# Fitting a helical minibinder to a Methanobrevibacter protein

The surface our binder covers is a patchwork of strands, loops and short helices, with hydrophobic side chains lying among acidic ones. It belongs to the photosynthetic reaction centre cytoplasmic domain-containing protein from Methanobrevibacter.

Target sequence: MRIKEDLINKEVLDGGAELIGKVVDVVMDKDTFEVTDLVIKKTGIADQIKAGGENVVPSELVKVIGDKILLKSDDDI

Starting minibinder, 83 residues: ESRRRRRLRDRFVAPLLRKLLRRRVARLIRQHPNGKLARRLRRKLPRRIRELRRALRQGASARELLRMFRRFKRELKRAVESN

Computed backbone of the complex, before any changes:
Amino acid sequence: MRIKEDLINKEVLDGGAELIGKVVDVVMDKDTFEVTDLVIKKTGIADQIKAGGENVVPSELVKVIGDKILLKSDDDI
Amino acid sequence: ESRRRRRLRDRFVAPLLRKLLRRRVARLIRQHPNGKLARRLRRKLPRRIRELRRALRQGASARELLRMFRRFKRELKRAVESN
């Protein structure tokens, strides 16, 4: 899996399958090279223009990386 | 990690966990039509929501909020099992 080609711009759905944004960046631990978070930009131009239009999602909350990224539901946490 | 990044993480995680907790309680009530259990769960839910909000205001990290959520899940499971 390649970060730019396989993660960046991928849509992210919460555990209820609601679209919450797209991946714009990742956070990686420099010592372990593990991705620790996804940086997600909210959908919609108005949401992106507001200050703080980004969310930081711990990688621990990711359930599946496929055509879209699905976050864990309450059953998965 | 920067202070801004931690703040954004915490502000994402806390409302997500509140939403998930509400949905879990609603599901348990639908699956267990015992009126006594349903009343107990409806009474507890606002208290647990307030705990998550208070913890965020007091500086709890995303990891601490996740541990609180897992504790609430265990409490709900025990309540259902003792019903």

Every structure here is computed, so each effect on binding is a prediction rather than a measurement. Each variant is made from, and compared with, the baseline, meaning the best design so far. Replaced residues are always the binder's.

## 1. Positions 1 and 24

Problem: We change glutamate 1 to serine and arginine 24 to leucine. Glu1 has no lasting partner, while Arg24, in helix 1, forms salt bridges with target Asp74 and Asp75. Say whether this raises binding.

Solution: It doesn't; predicted binding falls sharply. Ser1 stays free, and Leu24 still touches Asp74 but cannot pair with its charge. The lost salt bridges are the likely cost, though neither replacement is tested alone.

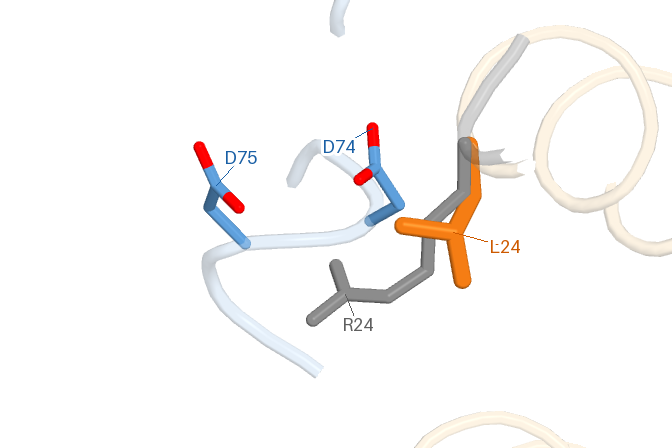
Arginine 24 to leucine beside target Asp74 and Asp75, with the old side chain gray, the new one orange and target residues blue. Throughout, dashed lines are the polar contacts of just the one model drawn; the description keeps to bonds found in a majority of the models.

## 2. Positions 17, 23 and 70

Problem: Leu17 grazes target Ile77, Arg23 grazes Gly15 and Gly16, and Arg70 pairs with Glu60 while resting on Ile77. Would leucine 17 to proline, arginine 23 to alanine and arginine 70 to asparagine make the binder better?

Solution: Probably not; it looks far worse, and the binder cannot be placed reliably. Proline, lacking a backbone hydrogen-bond donor, may disrupt helix 1.

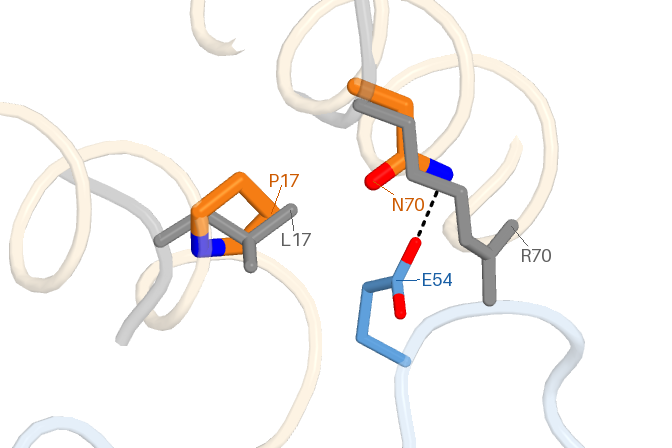
Arginine 70 to asparagine and leucine 17 to proline, with target Asp-free neighbour Glu54 and the old binder overlaid on the new pose.

## 3. Positions 9 and 20

Problem: In helix 1, Arg9 forms a salt bridge with target Asp37 and lies against Val56 and Pro58; Leu20 touches Asp74. Do arginine 9 to tyrosine and leucine 20 to glutamine strengthen the binder's hold?

Solution: No, modelled binding gets much weaker, and the new contacts are uncertain. Arginine offers both a greasy stem and a charged tip, a combination tyrosine probably cannot replace.

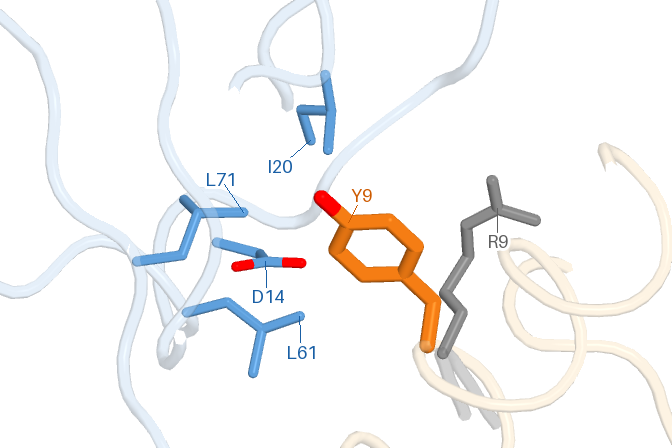
Arginine 9 to tyrosine in overlay, with target Asp14, Ile20, Leu61 and Leu71.

## 4. Positions 9, 24 and 27

Problem: Arg9 pairs with target Asp37, Arg24 with Asp74 and Asp75, and Arg27 with Asp74. Do arginine 9 to tyrosine, arginine 24 to glutamate and arginine 27 to tyrosine hurt binding?

Solution: Yes, they are predicted to hurt it badly, leaving no trustworthy arrangement. Removing positive charges while aiming a carboxylate at aspartates plausibly turns attraction into repulsion.

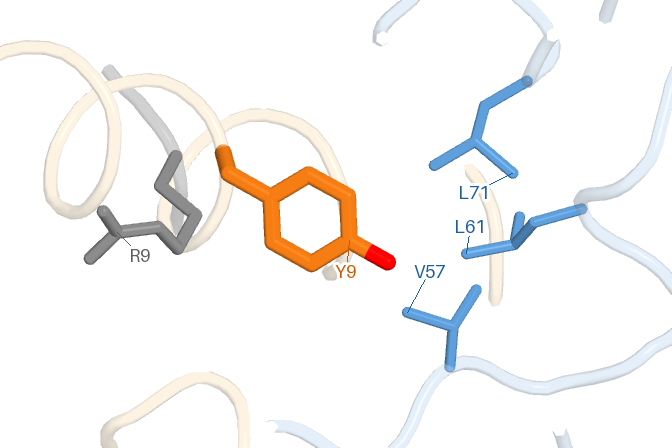
Arginine 9 to tyrosine in overlay, with target Val57, Leu61 and Leu71.

## 5. Positions 12, 66 and 73

Problem: Phe12 nestles among target Ile20, Asn55, Val57 and Leu71. In helix 3, Leu66 touches target Ile77, and Lys73 hydrogen-bonds to the backbone of Asp74 and Ile77. Do phenylalanine 12 to isoleucine, leucine 66 to phenylalanine and lysine 73 to glutamine make the association less stable?

Solution: Yes, the computed association is far less stable, its geometry unclear. Both contacting helices may suffer, so we cannot blame any one replacement.

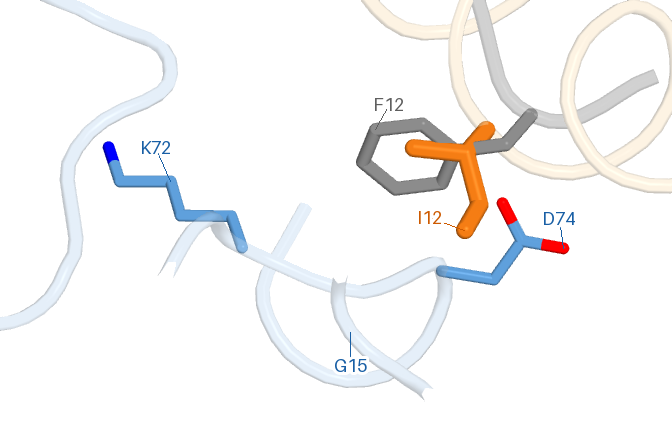
Phenylalanine 12 to isoleucine in overlay, with target Gly15, Lys72 and Asp74.

## 6. Positions 16, 36 and 65

Problem: Leu16, in helix 1, only brushes target Asp14 and Leu61. Lys36 in helix 2 and Leu65 in helix 3 make no lasting target contact. With leucine 16 to phenylalanine, lysine 36 to arginine and leucine 65 to asparagine, is binding tightened or loosened?

Solution: Tightened, by the look of the prediction, and all three replacements enter the baseline. Phe16 settles against target Leu61 and Leu71, and binder Leu20 now also meets target Ser73. Arg36 and Asn65 stay off the interface. The larger ring probably fills hydrophobic space that leucine hardly reaches, although its contribution is not isolated.

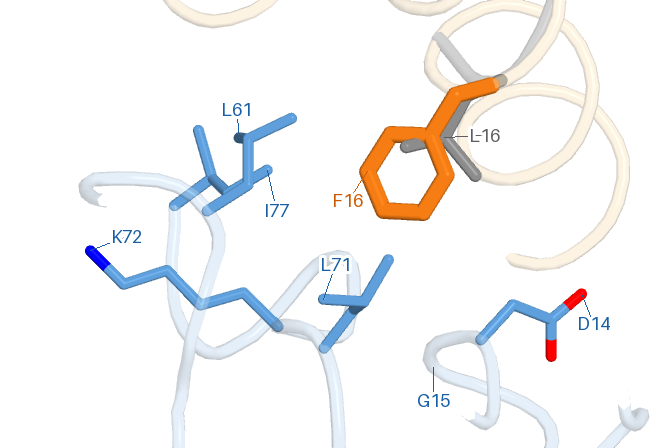
Leucine 16 to phenylalanine, with target residues including Asp14, Leu61 and Leu71.

## 7. Positions 9, 17 and 20

Problem: Arg9 pairs with target Asp37, Leu17 skims Ile77, and Leu20 covers Ser73 and Asp74. Say whether arginine 9 to alanine, leucine 17 to aspartate and leucine 20 to phenylalanine raise binding.

Solution: They don't; expected binding drops steeply, with no dependable placement. Losing a salt bridge and adding an acid near an acidic surface could both contribute.

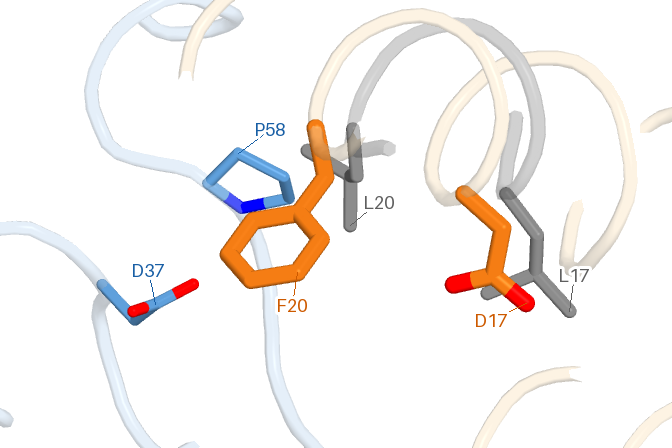
Leucine 20 to phenylalanine and leucine 17 to aspartate in overlay, with target Asp37 and Pro58.

## 8. Positions 4, 9 and 12

Problem: Arg4 now just brushes target Ala51 and Gly52, Arg9 holds Asp37, and Phe12 sits among Ile20, Val57 and Leu71. Would arginine 4 to threonine, arginine 9 to tryptophan and phenylalanine 12 to glutamine improve the binder?

Solution: Probably not; it looks much worse, and its position becomes doubtful. Polar glutamine likely suits the hydrophobic patch poorly, and tryptophan cannot form a salt bridge.

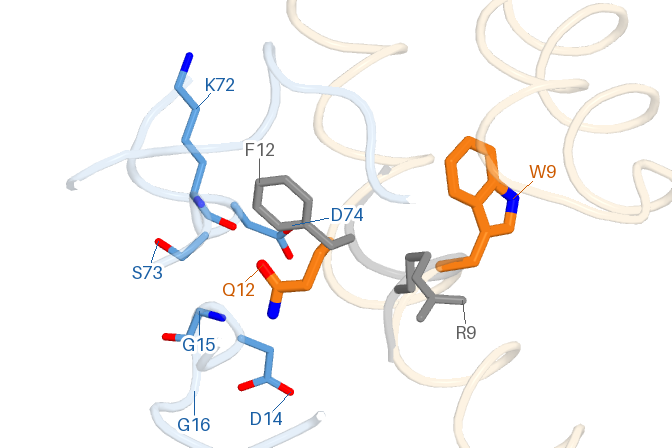
Phenylalanine 12 to glutamine and arginine 9 to tryptophan in overlay, with target residues including Asp14, Lys72 and Asp74.

## 9. Positions 16, 23 and 24

Problem: Phe16 covers target Leu61 and Leu71. In this baseline Arg23 pairs with target Asp14 and Glu18, and Arg24 with Asp74 and Asp75. Do phenylalanine 16 to arginine, arginine 23 to histidine and arginine 24 to leucine strengthen the hold?

Solution: No, predicted binding is far weaker, and no convincing complex emerges. The chemistry seems reversed: charge arrives beside leucines and disappears beside acids.

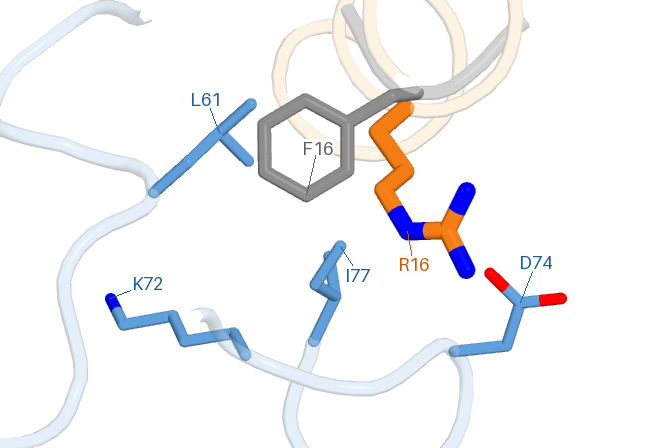
Phenylalanine 16 to arginine in overlay, with target Leu61, Lys72, Asp74 and Ile77.

## 10. Positions 14 and 76

Problem: Neither Ala14 in helix 1 nor Leu76 in helix 3 consistently touches the target. Do alanine 14 to serine and leucine 76 to valine hurt binding?

Solution: Yes, they hurt modelled binding, though less than the earlier losses. Neither new residue engages the target, and binder Phe12 even gains target Leu61, so contacts don't explain the result. Perhaps the fold suffers, since serine and valine favor helices less than their predecessors.

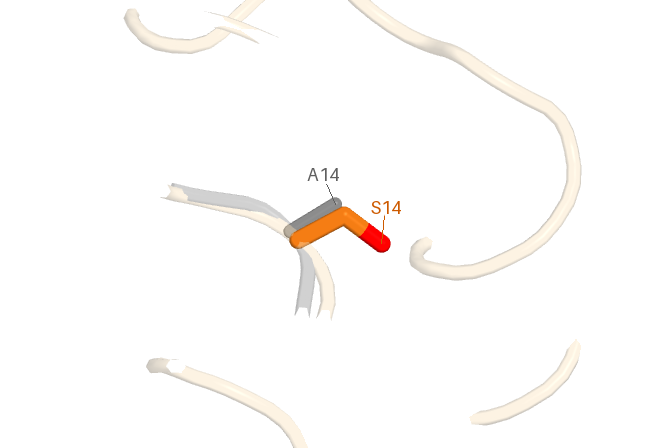
Alanine 14 to serine, with no target residue near enough to draw.

## 11. Positions 9, 23 and 70

Problem: Arg9 pairs with target Asp37, Arg23 pairs with Asp14 and Glu18, and Arg70 leans on Ile77. Do arginine 9 to proline, arginine 23 to phenylalanine and arginine 70 to alanine destabilize the association?

Solution: Yes, computed stability falls greatly, and the interface is unresolved. Lost charge pairing and a proline within helix 1 are both plausible causes.

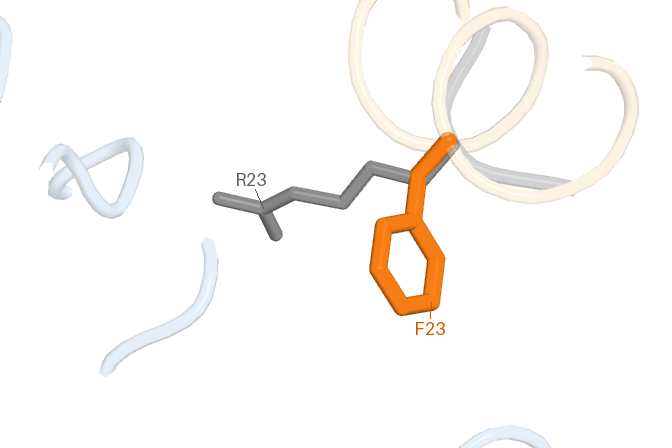
Arginine 23 to phenylalanine in overlay, with no target residue near enough to draw.

## 12. Positions 20 and 24

Problem: Leu20 lies against target Ser73 and Asp74, and Arg24 bridges to Asp74 and Asp75. With leucine 20 to histidine and arginine 24 to histidine, is binding tightened or loosened?

Solution: Greatly loosened, the prediction suggests. His20 touches target Gly15, Ser73 and Ile77 and hydrogen-bonds to the Lys72 backbone, but His24 scarcely reaches the aspartates. Binder Arg27 picks up target Asp75, while Leu66 loses Ile77. The new contacts apparently cannot make up for a shorter, mostly neutral side chain at 24.

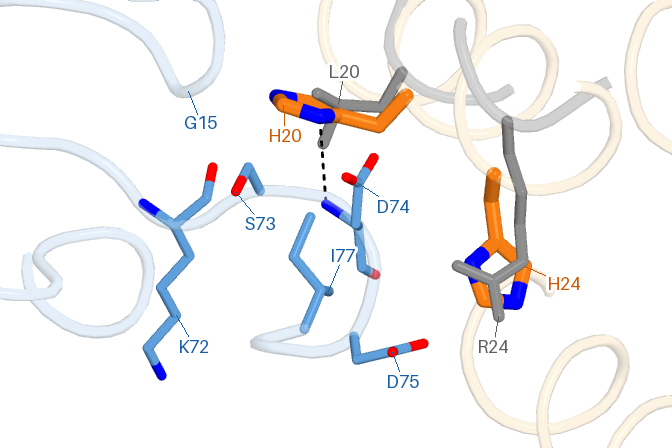
Leucine 20 and arginine 24 to histidine, with target residues including Lys72, Ser73, Asp74 and Asp75.

## 13. Positions 12 and 66

Problem: Phe12 contacts target Ile20, Asn55, Val57 and Leu71, and Leu66 contacts Ile77. Say whether phenylalanine 12 to isoleucine and leucine 66 to valine raise binding.

Solution: They don't; they lower predicted binding severely and leave the docking uncertain. Both new side chains are hydrophobic but smaller, suggesting that size and shape matter at one or both sites.

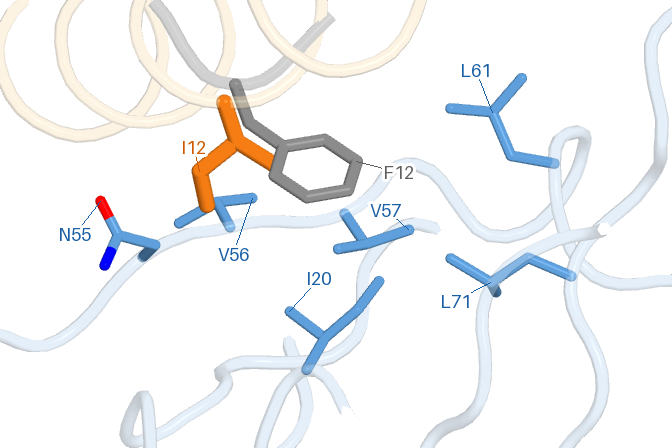
Phenylalanine 12 to isoleucine, with target residues including Ile20, Asn55, Val57 and Leu71.

## 14. Positions 19 and 73

Problem: Lys19 pairs with target Asp14 and Glu18, and Lys73 hydrogen-bonds to the Asp74 backbone. Would lysine 19 to arginine and lysine 73 to tryptophan make the binder better?

Solution: Probably not; it looks far worse. Arg19 keeps only Asp14, and Trp73 finds no steady partner. Target Asp74 also loses its salt bridge to binder Arg24 and its contact with Phe69. That loosening seems to outweigh new contacts made by binder Phe12, Leu20 and Arg27.

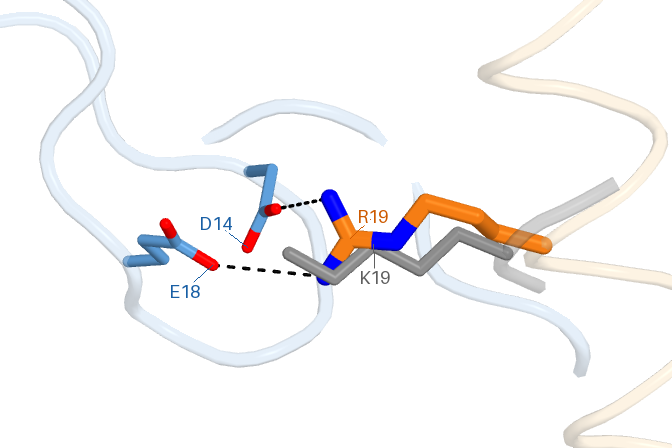
Lysine 19 to arginine, with target Asp14 and Glu18.

## 15. Positions 70 and 73

Problem: Arg70 rests on target Ile77, and Lys73 holds the Asp74 backbone. Do arginine 70 to isoleucine and lysine 73 to methionine strengthen the binder's grip?

Solution: No, modelled binding gets much weaker. Both new residues touch Ile77, but methionine cannot donate lysine's hydrogen bond. Despite some gains elsewhere, binder Arg23, Arg24 and Leu66 lose target Asp14, Asp75 and Ile77, respectively. Hydrophobic contact here seems a poor substitute for charge and hydrogen bonding.

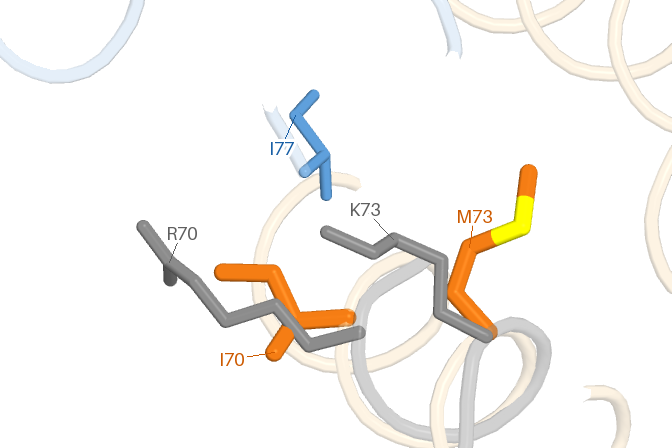
Lysine 73 to methionine and arginine 70 to isoleucine in overlay, with target Ile77.

## 16. Positions 1 and 15

Problem: Neither Glu1, at the chain's start, nor Pro15, within helix 1, keeps contact with the target. Do glutamate 1 to serine and proline 15 to arginine hurt binding?

Solution: No, they are predicted to help, and both join the baseline. Ser1 remains free, while Arg15 hydrogen-bonds to target Asn55 despite the nearby positive charge of target Lys42. That bond and a more regular helix without proline may explain the gain, though serine's share is unknown.

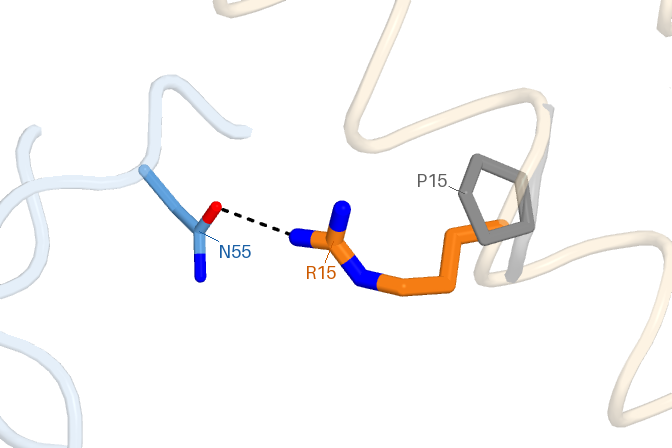
Proline 15 to arginine, with target Asn55.

## What the target wants

Variant 16 is the best design, with predicted binding far better than at the start. It carries Ser1, Arg15, Phe16, Arg36 and Asn65.

Final sequence: SSRRRRRLRDRFVARFLRKLLRRRVARLIRQHPNGRLARRLRRKLPRRIRELRRALRQGASARENLRMFRRFKRELKRAVESN

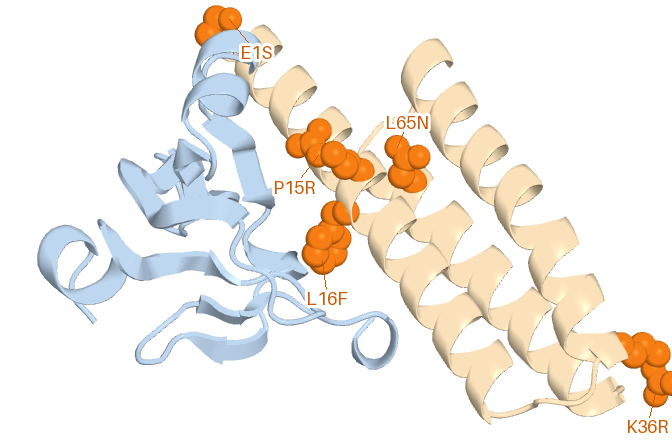
The final complex, with the target pale blue, the binder pale orange and side chains that differ from the start as orange spheres.

The predictions favor a helix 1 with large aromatic rings at 12 and 16, covering target Ile20, Val57, Leu61 and Leu71. Around them they favor long, positive side chains: Arg9 for target Asp37, Lys19 and Arg23 for Asp14 and Glu18, and Arg24 and Arg27 for the Asp74–Asp75 region. A helix-friendly hydrogen-bond donor appears to suit position 15. In helix 3, they favor Leu66, Phe69 and Arg70 against target Ile77, with Lys73 bonding to the target backbone.

Because replacements come in groups, these preferences are inferences. The predictions argue against removing or reversing interface charges, making the aromatic positions smaller or polar, and adding residues that weaken helices, even away from the target.